The target is a DUF732 domain-containing protein from Mycobacteriaceae.

Target sequence: MSTVTVTSSSPSATDAATAAPTSTTRPGDITDQDRVFLAQLQSSSQWSFFSTVERGSLFDSAHMACNRFDTVGKVGTLQWMLDAGFNIDQATPFLVAAAMAYCPNNLSGVQ

Starting antibody Fv, numbered sequentially along each chain: VH: EVQLVESGGDLVKPGGSLKLSCAASGFTFSNYLMSWVRQTPDKRLEWVATIGRLGTSTYYPDTVKGRFTISRDNAKNTLYLQMSSLKSEDTAMYYCTRDERLEPLFFTEILYWGQGTSVTVSS VL: NIMMTQSPSSLAVSAGEKVTMNCKSSQSLLYGSYGNYPLAWYQQKPGQSPKLLIYWASTRASGVPDRFTGSGSGTDFTLTISSVQTEDLAVYYCHQRDEDFRSTFGGGTKLEIK

All structures and binding effects described here were computed, not measured.

## Trial 1

VL S33R changed a CDR-L1 serine whose contacts were unknown, since the starting design could not be docked reliably. Predicted binding was stronger, and the variant became the reference. Arg33 formed a salt bridge with target Asp34 and hydrogen-bonded to the Asp29 backbone, while its own backbone bonded to Asp60. A long cation probably suited this acidic patch.

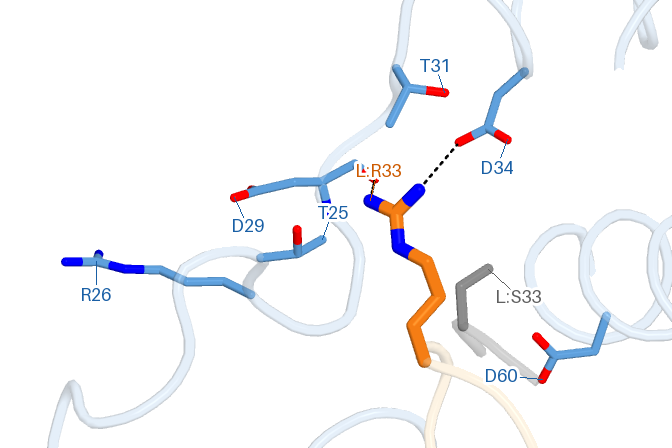
VL S33R near target Asp29, Asp34 and Asp60, with the old side chain overlaid in gray, the new one in orange and target residues in blue. Here and below, any dashes link polar atoms that lie close in one sampled model; some don't hold up in repeat predictions, and the text doesn't count them.

## Trial 2

VH T56G was combined with VL Y31V/G32P. Thr56 had grazed target Gln79, Tyr31 had rested against Asp60 and Met64, and Gly32 had brushed Asp60. The calculation disfavored the set and gave no reliable pose. Proline may have restricted CDR-L1, though no change was isolated.

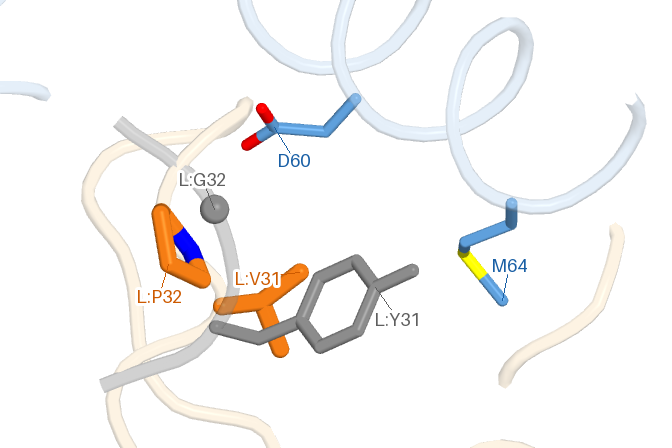
VL Y31V/G32P overlaid on the reference pose beside target Asp60 and Met64.

## Trial 3

VL Y31F/Y34K/F101Y replaced three aromatics. Tyr31 had touched target Asp60 and Met64, and Phe101 had touched Trp80, Asp83 and Ala84. Tyr34 had lain against Gly28, Gly56, Phe59 and Asp60, hydrogen-bonding to Asp34 and the Asp29 backbone.

The set was predicted to be tolerated, without gain, and was not kept. In a shifted pose, Phe31 retained both contacts, Tyr101 made only glancing ones, and Lys34 paired with target Glu54. That salt bridge may have helped offset the losses.

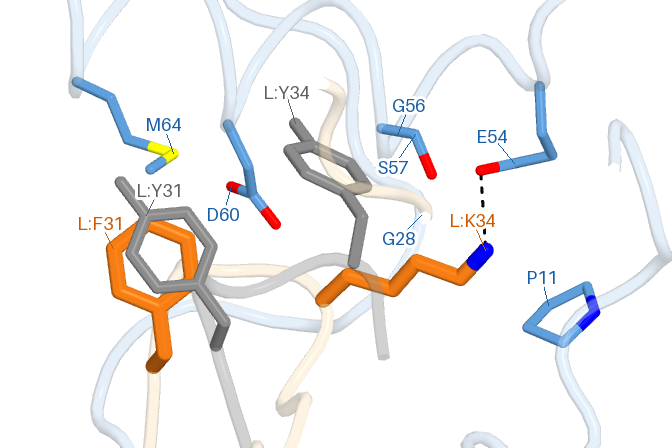
VL Y31F/Y34K with target Glu54, Gly56, Asp60 and Met64.

## Trial 4

VH R53F came with VL F101I. Arg53 had hydrogen-bonded to the backbone of target Leu82 and Phe86, and Phe101 had leaned on Trp80, Asp83 and Ala84. Predicted binding was far weaker, with no dependable pose. Phenylalanine cannot replace arginine's hydrogen bonds, and isoleucine offers no flat ring, so either loss could have mattered.

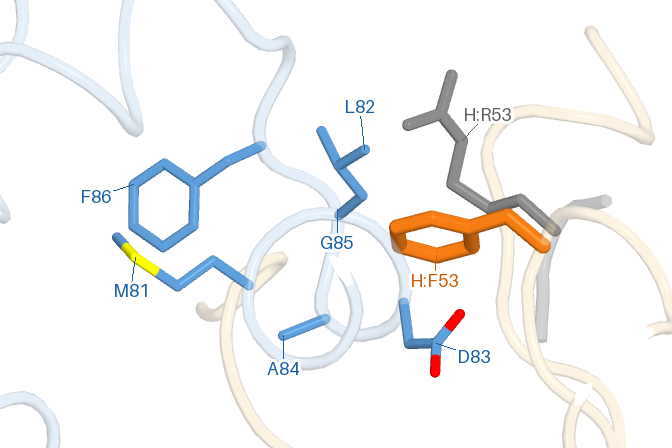
VH R53F overlaid on the reference pose near target Leu82 through Phe86.

## Trial 5

VH F106M accompanied VL Y31T/Y34A. Phe106 had sat among target Ser61, Met64, Trp80, Met81, Phe86 and Phe94, while the tyrosines flanked Asp60. Predicted binding was essentially unchanged, and the reference stayed. Met106 reached much of the same hydrophobic patch, Thr31 made no lasting contact, and Ala34 touched target Gly56 and Ser57, with a backbone bond to Asp60. None of the three rings seemed indispensable here.

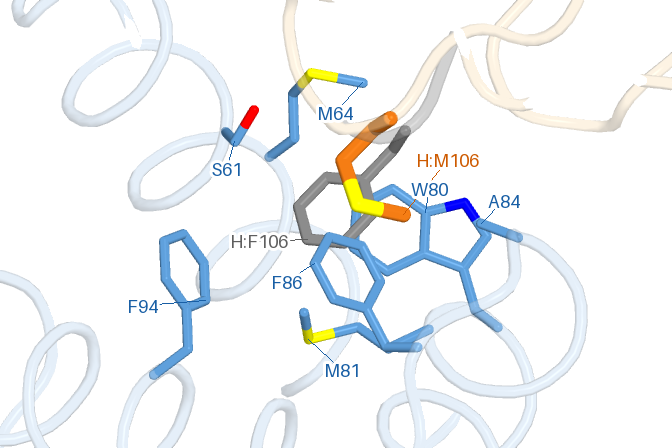
VH F106M among target Met64, Trp80, Met81, Phe86 and Phe94.

## Trial 6

VH S57T altered a CDR-H2 serine that hydrogen-bonded to target Asp83. The change was neutral in silico and was not adopted. Thr57 preserved the bond and added some packing against Asp83, suggesting that the extra methyl fitted but contributed little.

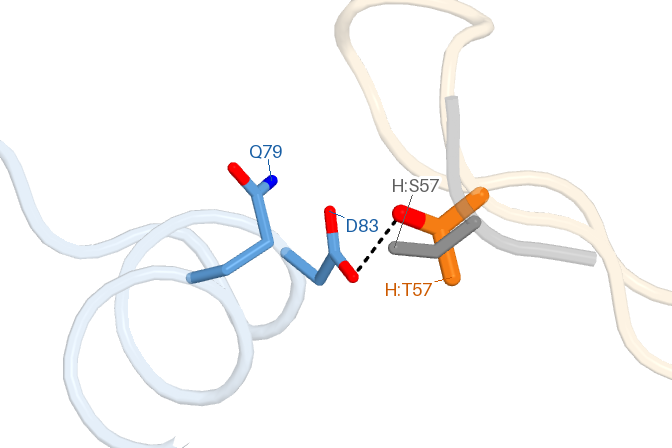
VH S57T beside target Gln79 and Asp83.

## Trial 7

VH Y59L/L105I was paired with VL G32R. Tyr59 had hydrogen-bonded to target Asp83, Leu105 had nestled among Phe50, Val53, Ser61, Phe86 and Phe94, and Gly32 had skimmed Asp60. The variant underperformed in silico and could not be placed with confidence. As in trial 2, Gly32 had been replaced, hinting that CDR-L1 needed its flexibility, but the cause remained uncertain.

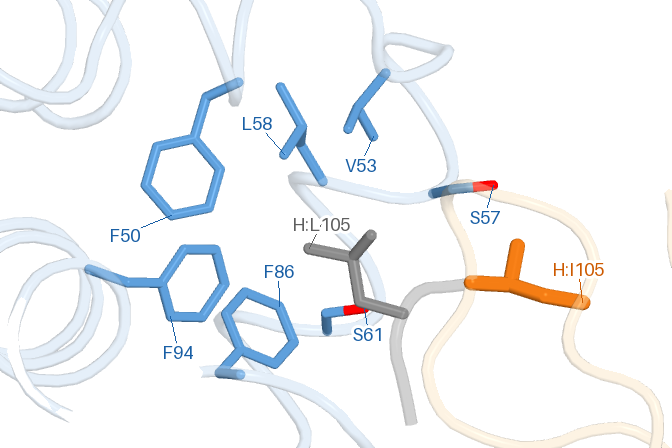
VH L105I with target Phe50, Val53, Phe86 and Phe94.

## Trial 8

VH L105I alone changed the same leucine, whose backbone had also bonded to target Ser61. It was predicted to be tolerated, leaving the reference in place. Ile105 touched only target Ser57, but the pose shifted and VL Asn36 gained a hydrogen bond to that serine, perhaps compensating. Isoleucine by itself therefore did not explain trial 7.

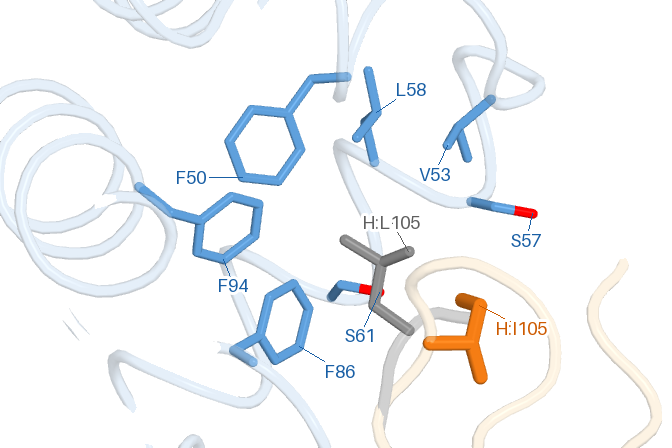
VH L105I near target Phe50, Ser57, Ser61 and Phe86.

## Trial 9

VH E103K was made with VL G35S. Glu103 had contacted target Val53, and Gly35 had only brushed Thr5 and Val6. The pair was strongly favored by the calculation and became the reference.

Lys103 still touched target Val53, while Ser35 hydrogen-bonded to Ser57 and Asp60. The pose shifted, bringing VH Arg101 and Pro104 against target Phe49 and drawing Leu105 away from Phe86 and Phe94. Both the new hydroxyl and the charge reversal near target Glu54 may have helped.

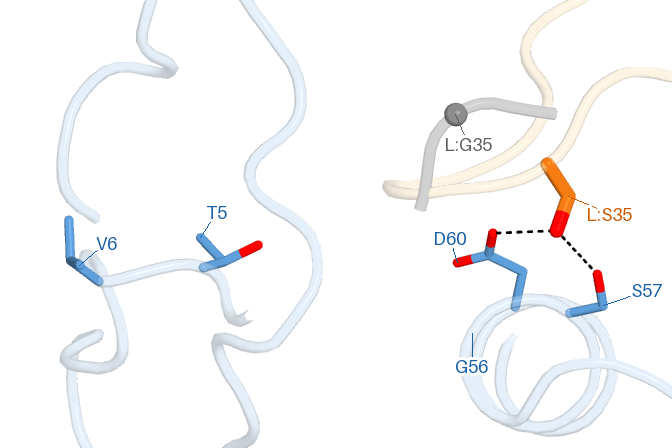
VL G35S with target Gly56, Ser57 and Asp60.

## Trial 10

In VL Y37D/E99P, both old residues had met target Met64, Tyr37 only lightly. The Glu99 backbone had also hydrogen-bonded to Arg68 and Trp80. The pair was predicted to weaken binding. Pro99 retained those contacts, Asp37 had no stable partner, and VH Arg101 lost contacts with target Phe49, Ala84 and Gly85, suggesting an indirect cost.

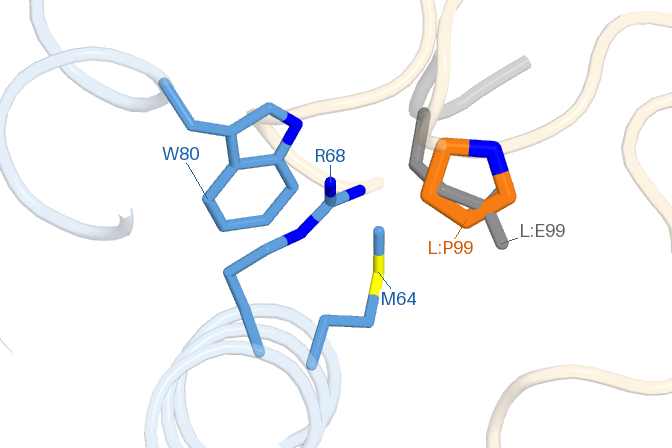
VL E99P beside target Met64, Arg68 and Trp80.

## Trial 11

VH R101Y was joined by VL E99G. Arg101 had spanned target Phe49, Ala84, Gly85 and Phe86, bonding to the Gly85 backbone, while Glu99 had engaged Met64, Arg68 and Trp80. The combination was predicted to be highly damaging. Tyr101 reached only target Ala84, and Gly99 kept its backbone bonds but lost Met64. Reduced coverage at either site could have been responsible.

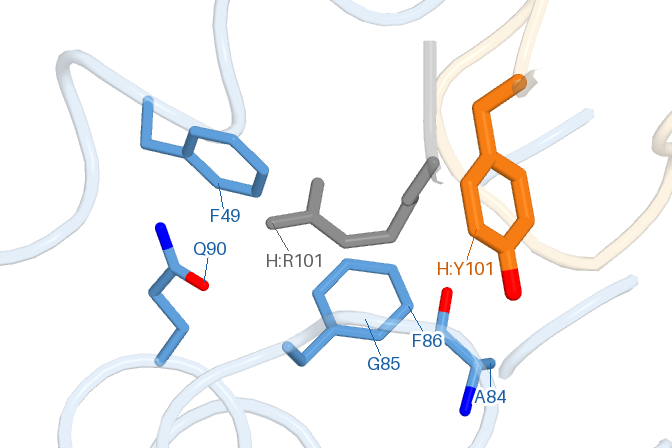
VH R101Y near target Phe49, Ala84, Gly85 and Phe86.

## Trial 12

VL E99P alone replaced the CDR-L3 glutamate next to target Met64, Arg68 and Trp80. Predicted binding was weaker. Pro99 kept the same contacts, so these offered no explanation. Backbone strain or the loss of a negative charge near Arg68 was possible.

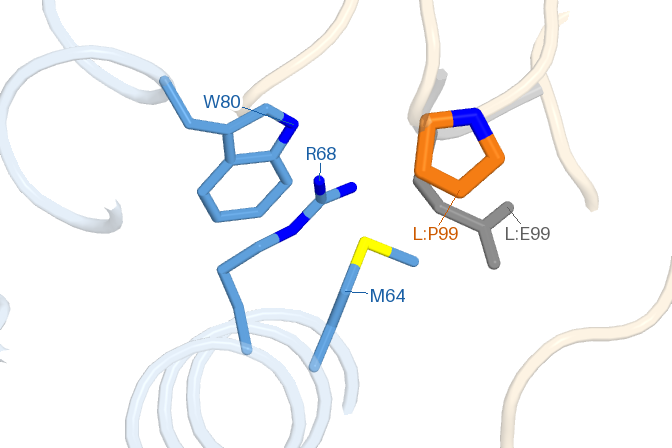
VL E99P with target Met64, Arg68 and Trp80.

## Trial 13

VL Y34R/D100N changed a tyrosine that engaged target Asp29, Gly56 and Asp60, and an aspartate salt-bridged to Arg68. The calculation strongly disfavored the pair. Arg34 touched only target Gly56, and Asn100 reduced the salt bridge to a hydrogen bond. Since earlier variants had tolerated losing Tyr34, the missing charge was a plausible cause, although the reference had changed since then.

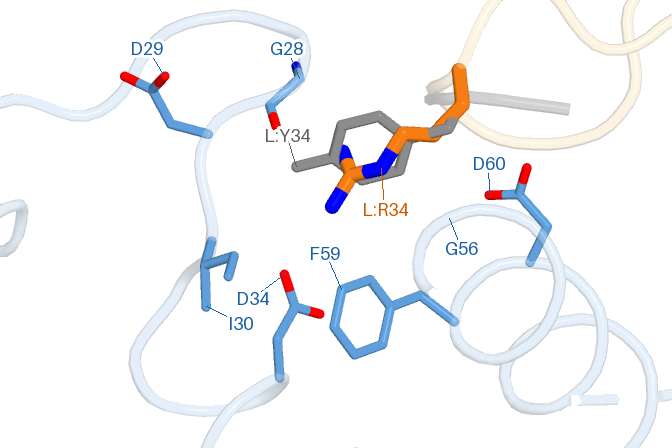
VL Y34R near target Asp29, Asp34, Gly56 and Asp60.

## Trial 14

VL Y37D alone replaced the tyrosine that grazed target Met64. It underperformed by a wide margin in silico. Asp37 found no partner, and in the shifted pose VH Arg101 and Pro104 left target Phe49. So light a contact hardly explained the drop; the tyrosine may have supported the surrounding loops in this reference.

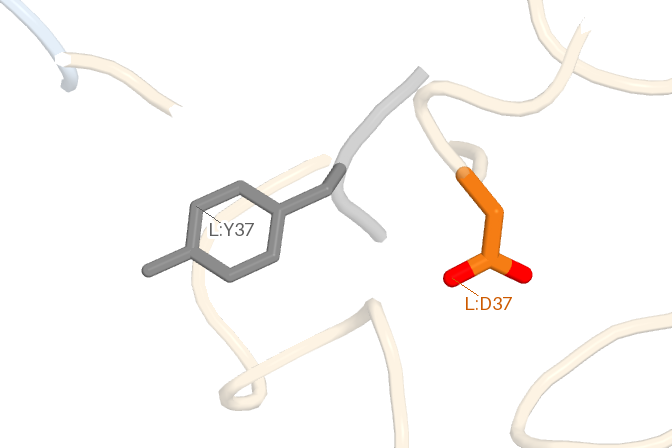
VL Y37D with the old binder overlaid and no target residue close enough to draw.

## Trial 15

VH F106Y was tried with VL L30F. Phe106 had filled the patch formed by target Ser61, Met64, Ala65, Trp80, Met81, Phe86 and Phe94, whereas Leu30 had no persistent contact. The changes were predicted to weaken binding. Tyr106 lost target Ala65 and Phe94, and Phe30 stayed unengaged. A hydroxyl may have suited this greasy site poorly, though L30F could also have contributed.

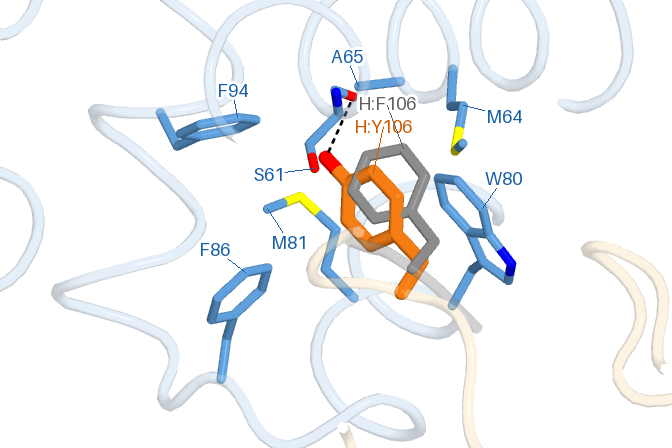
VH F106Y, with the old binder overlaid, among target Met64, Trp80, Phe86 and Phe94.

## Trial 16

VH P104Q/L105M was combined with VL E99P. Pro104 had touched target Phe49, Phe50 and Val53, Leu105 had touched Val53 and Ser57, and Glu99 had met Met64, Arg68 and Trp80. The variant outperformed the reference in silico and replaced it.

Gln104 made only light contacts, but Met105 reached target Phe50, Val53, Leu58, Ser61, Phe86 and Phe94, with a backbone bond to Ser57. Pro99 lost the bond to Arg68. Because E99P alone had been disfavored, the gain probably came from the VH pair, perhaps through flexible methionine fitting the hydrophobic pocket.

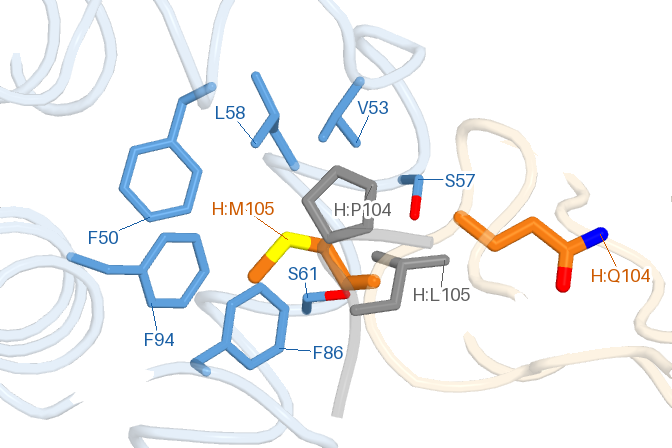
VH P104Q/L105M with target Phe50, Val53, Leu58, Phe86 and Phe94.

## Trial 17

VL Y37D was repeated on the new reference, where Tyr37 had no consistent target contact. Predicted binding stayed about level, and the change was not kept. Asp37 also made no lasting contact. The contrast with trial 14 suggested that the tyrosine's value depended on the surrounding loops and pose.

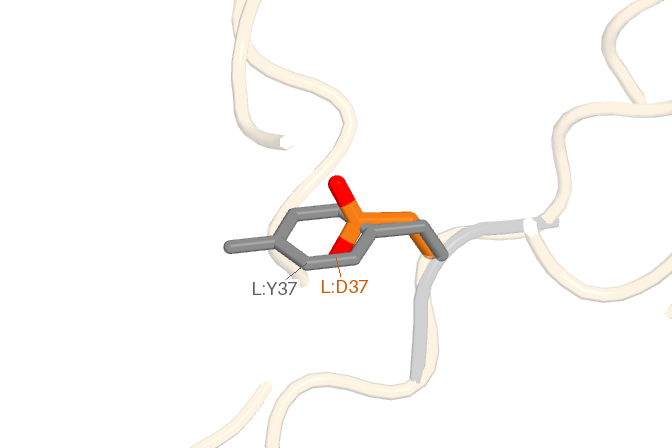
VL Y37D overlaid with the old binder, with no target residue near enough to show.

## What the predictions favor

The best design came from trial 16 and carried VH E103K/P104Q/L105M and VL S33R/G35S/E99P. Its predicted binding was far stronger than that of the start, with moderate confidence in the modelled interface.

Final sequences: VH: EVQLVESGGDLVKPGGSLKLSCAASGFTFSNYLMSWVRQTPDKRLEWVATIGRLGTSTYYPDTVKGRFTISRDNAKNTLYLQMSSLKSEDTAMYYCTRDERLKQMFFTEILYWGQGTSVTVSS VL: NIMMTQSPSSLAVSAGEKVTMNCKSSQSLLYGRYSNYPLAWYQQKPGQSPKLLIYWASTRASGVPDRFTGSGSGTDFTLTISSVQTEDLAVYYCHQRDPDFRSTFGGGTKLEIK

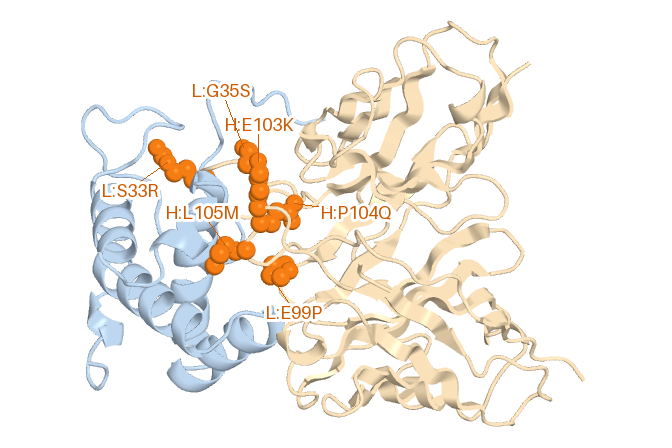
The final complex, with the target in pale blue, the binder in pale orange and changed side chains as orange spheres.

The predictions favored nonpolar CDR-H3 side chains against the target's hydrophobic face: methionine at VH 105 toward Phe50, Leu58 and Phe94, and phenylalanine at VH 106 toward Trp80, Met81 and Phe86. VL Phe101 added a ring beside target Trp80.

Polar contacts surrounded this core. VL Arg33, the only change favored on its own, bonded to the target backbone at Arg26 and Asp29, while VL Tyr34 bonded to Asp34 and VL Asp100 paired with Arg68. VH Ser57 and Tyr59 offered hydroxyls to target Asp83, and VH Arg53 and Arg101 bonded to the backbone at Phe86 and Ala84. VH Lys103 and VL Ser35 were favored as a pair.

The calculations argued against aromatics in place of those VH arginines, neutralizing VL Asp100, replacing VL Gly32 and adding a hydroxyl at VH 106, though each was tested only alongside other changes. VL Y37D and E99P were disfavored singly on one reference yet tolerated in another setting, so both would need rechecking whenever the pose moves.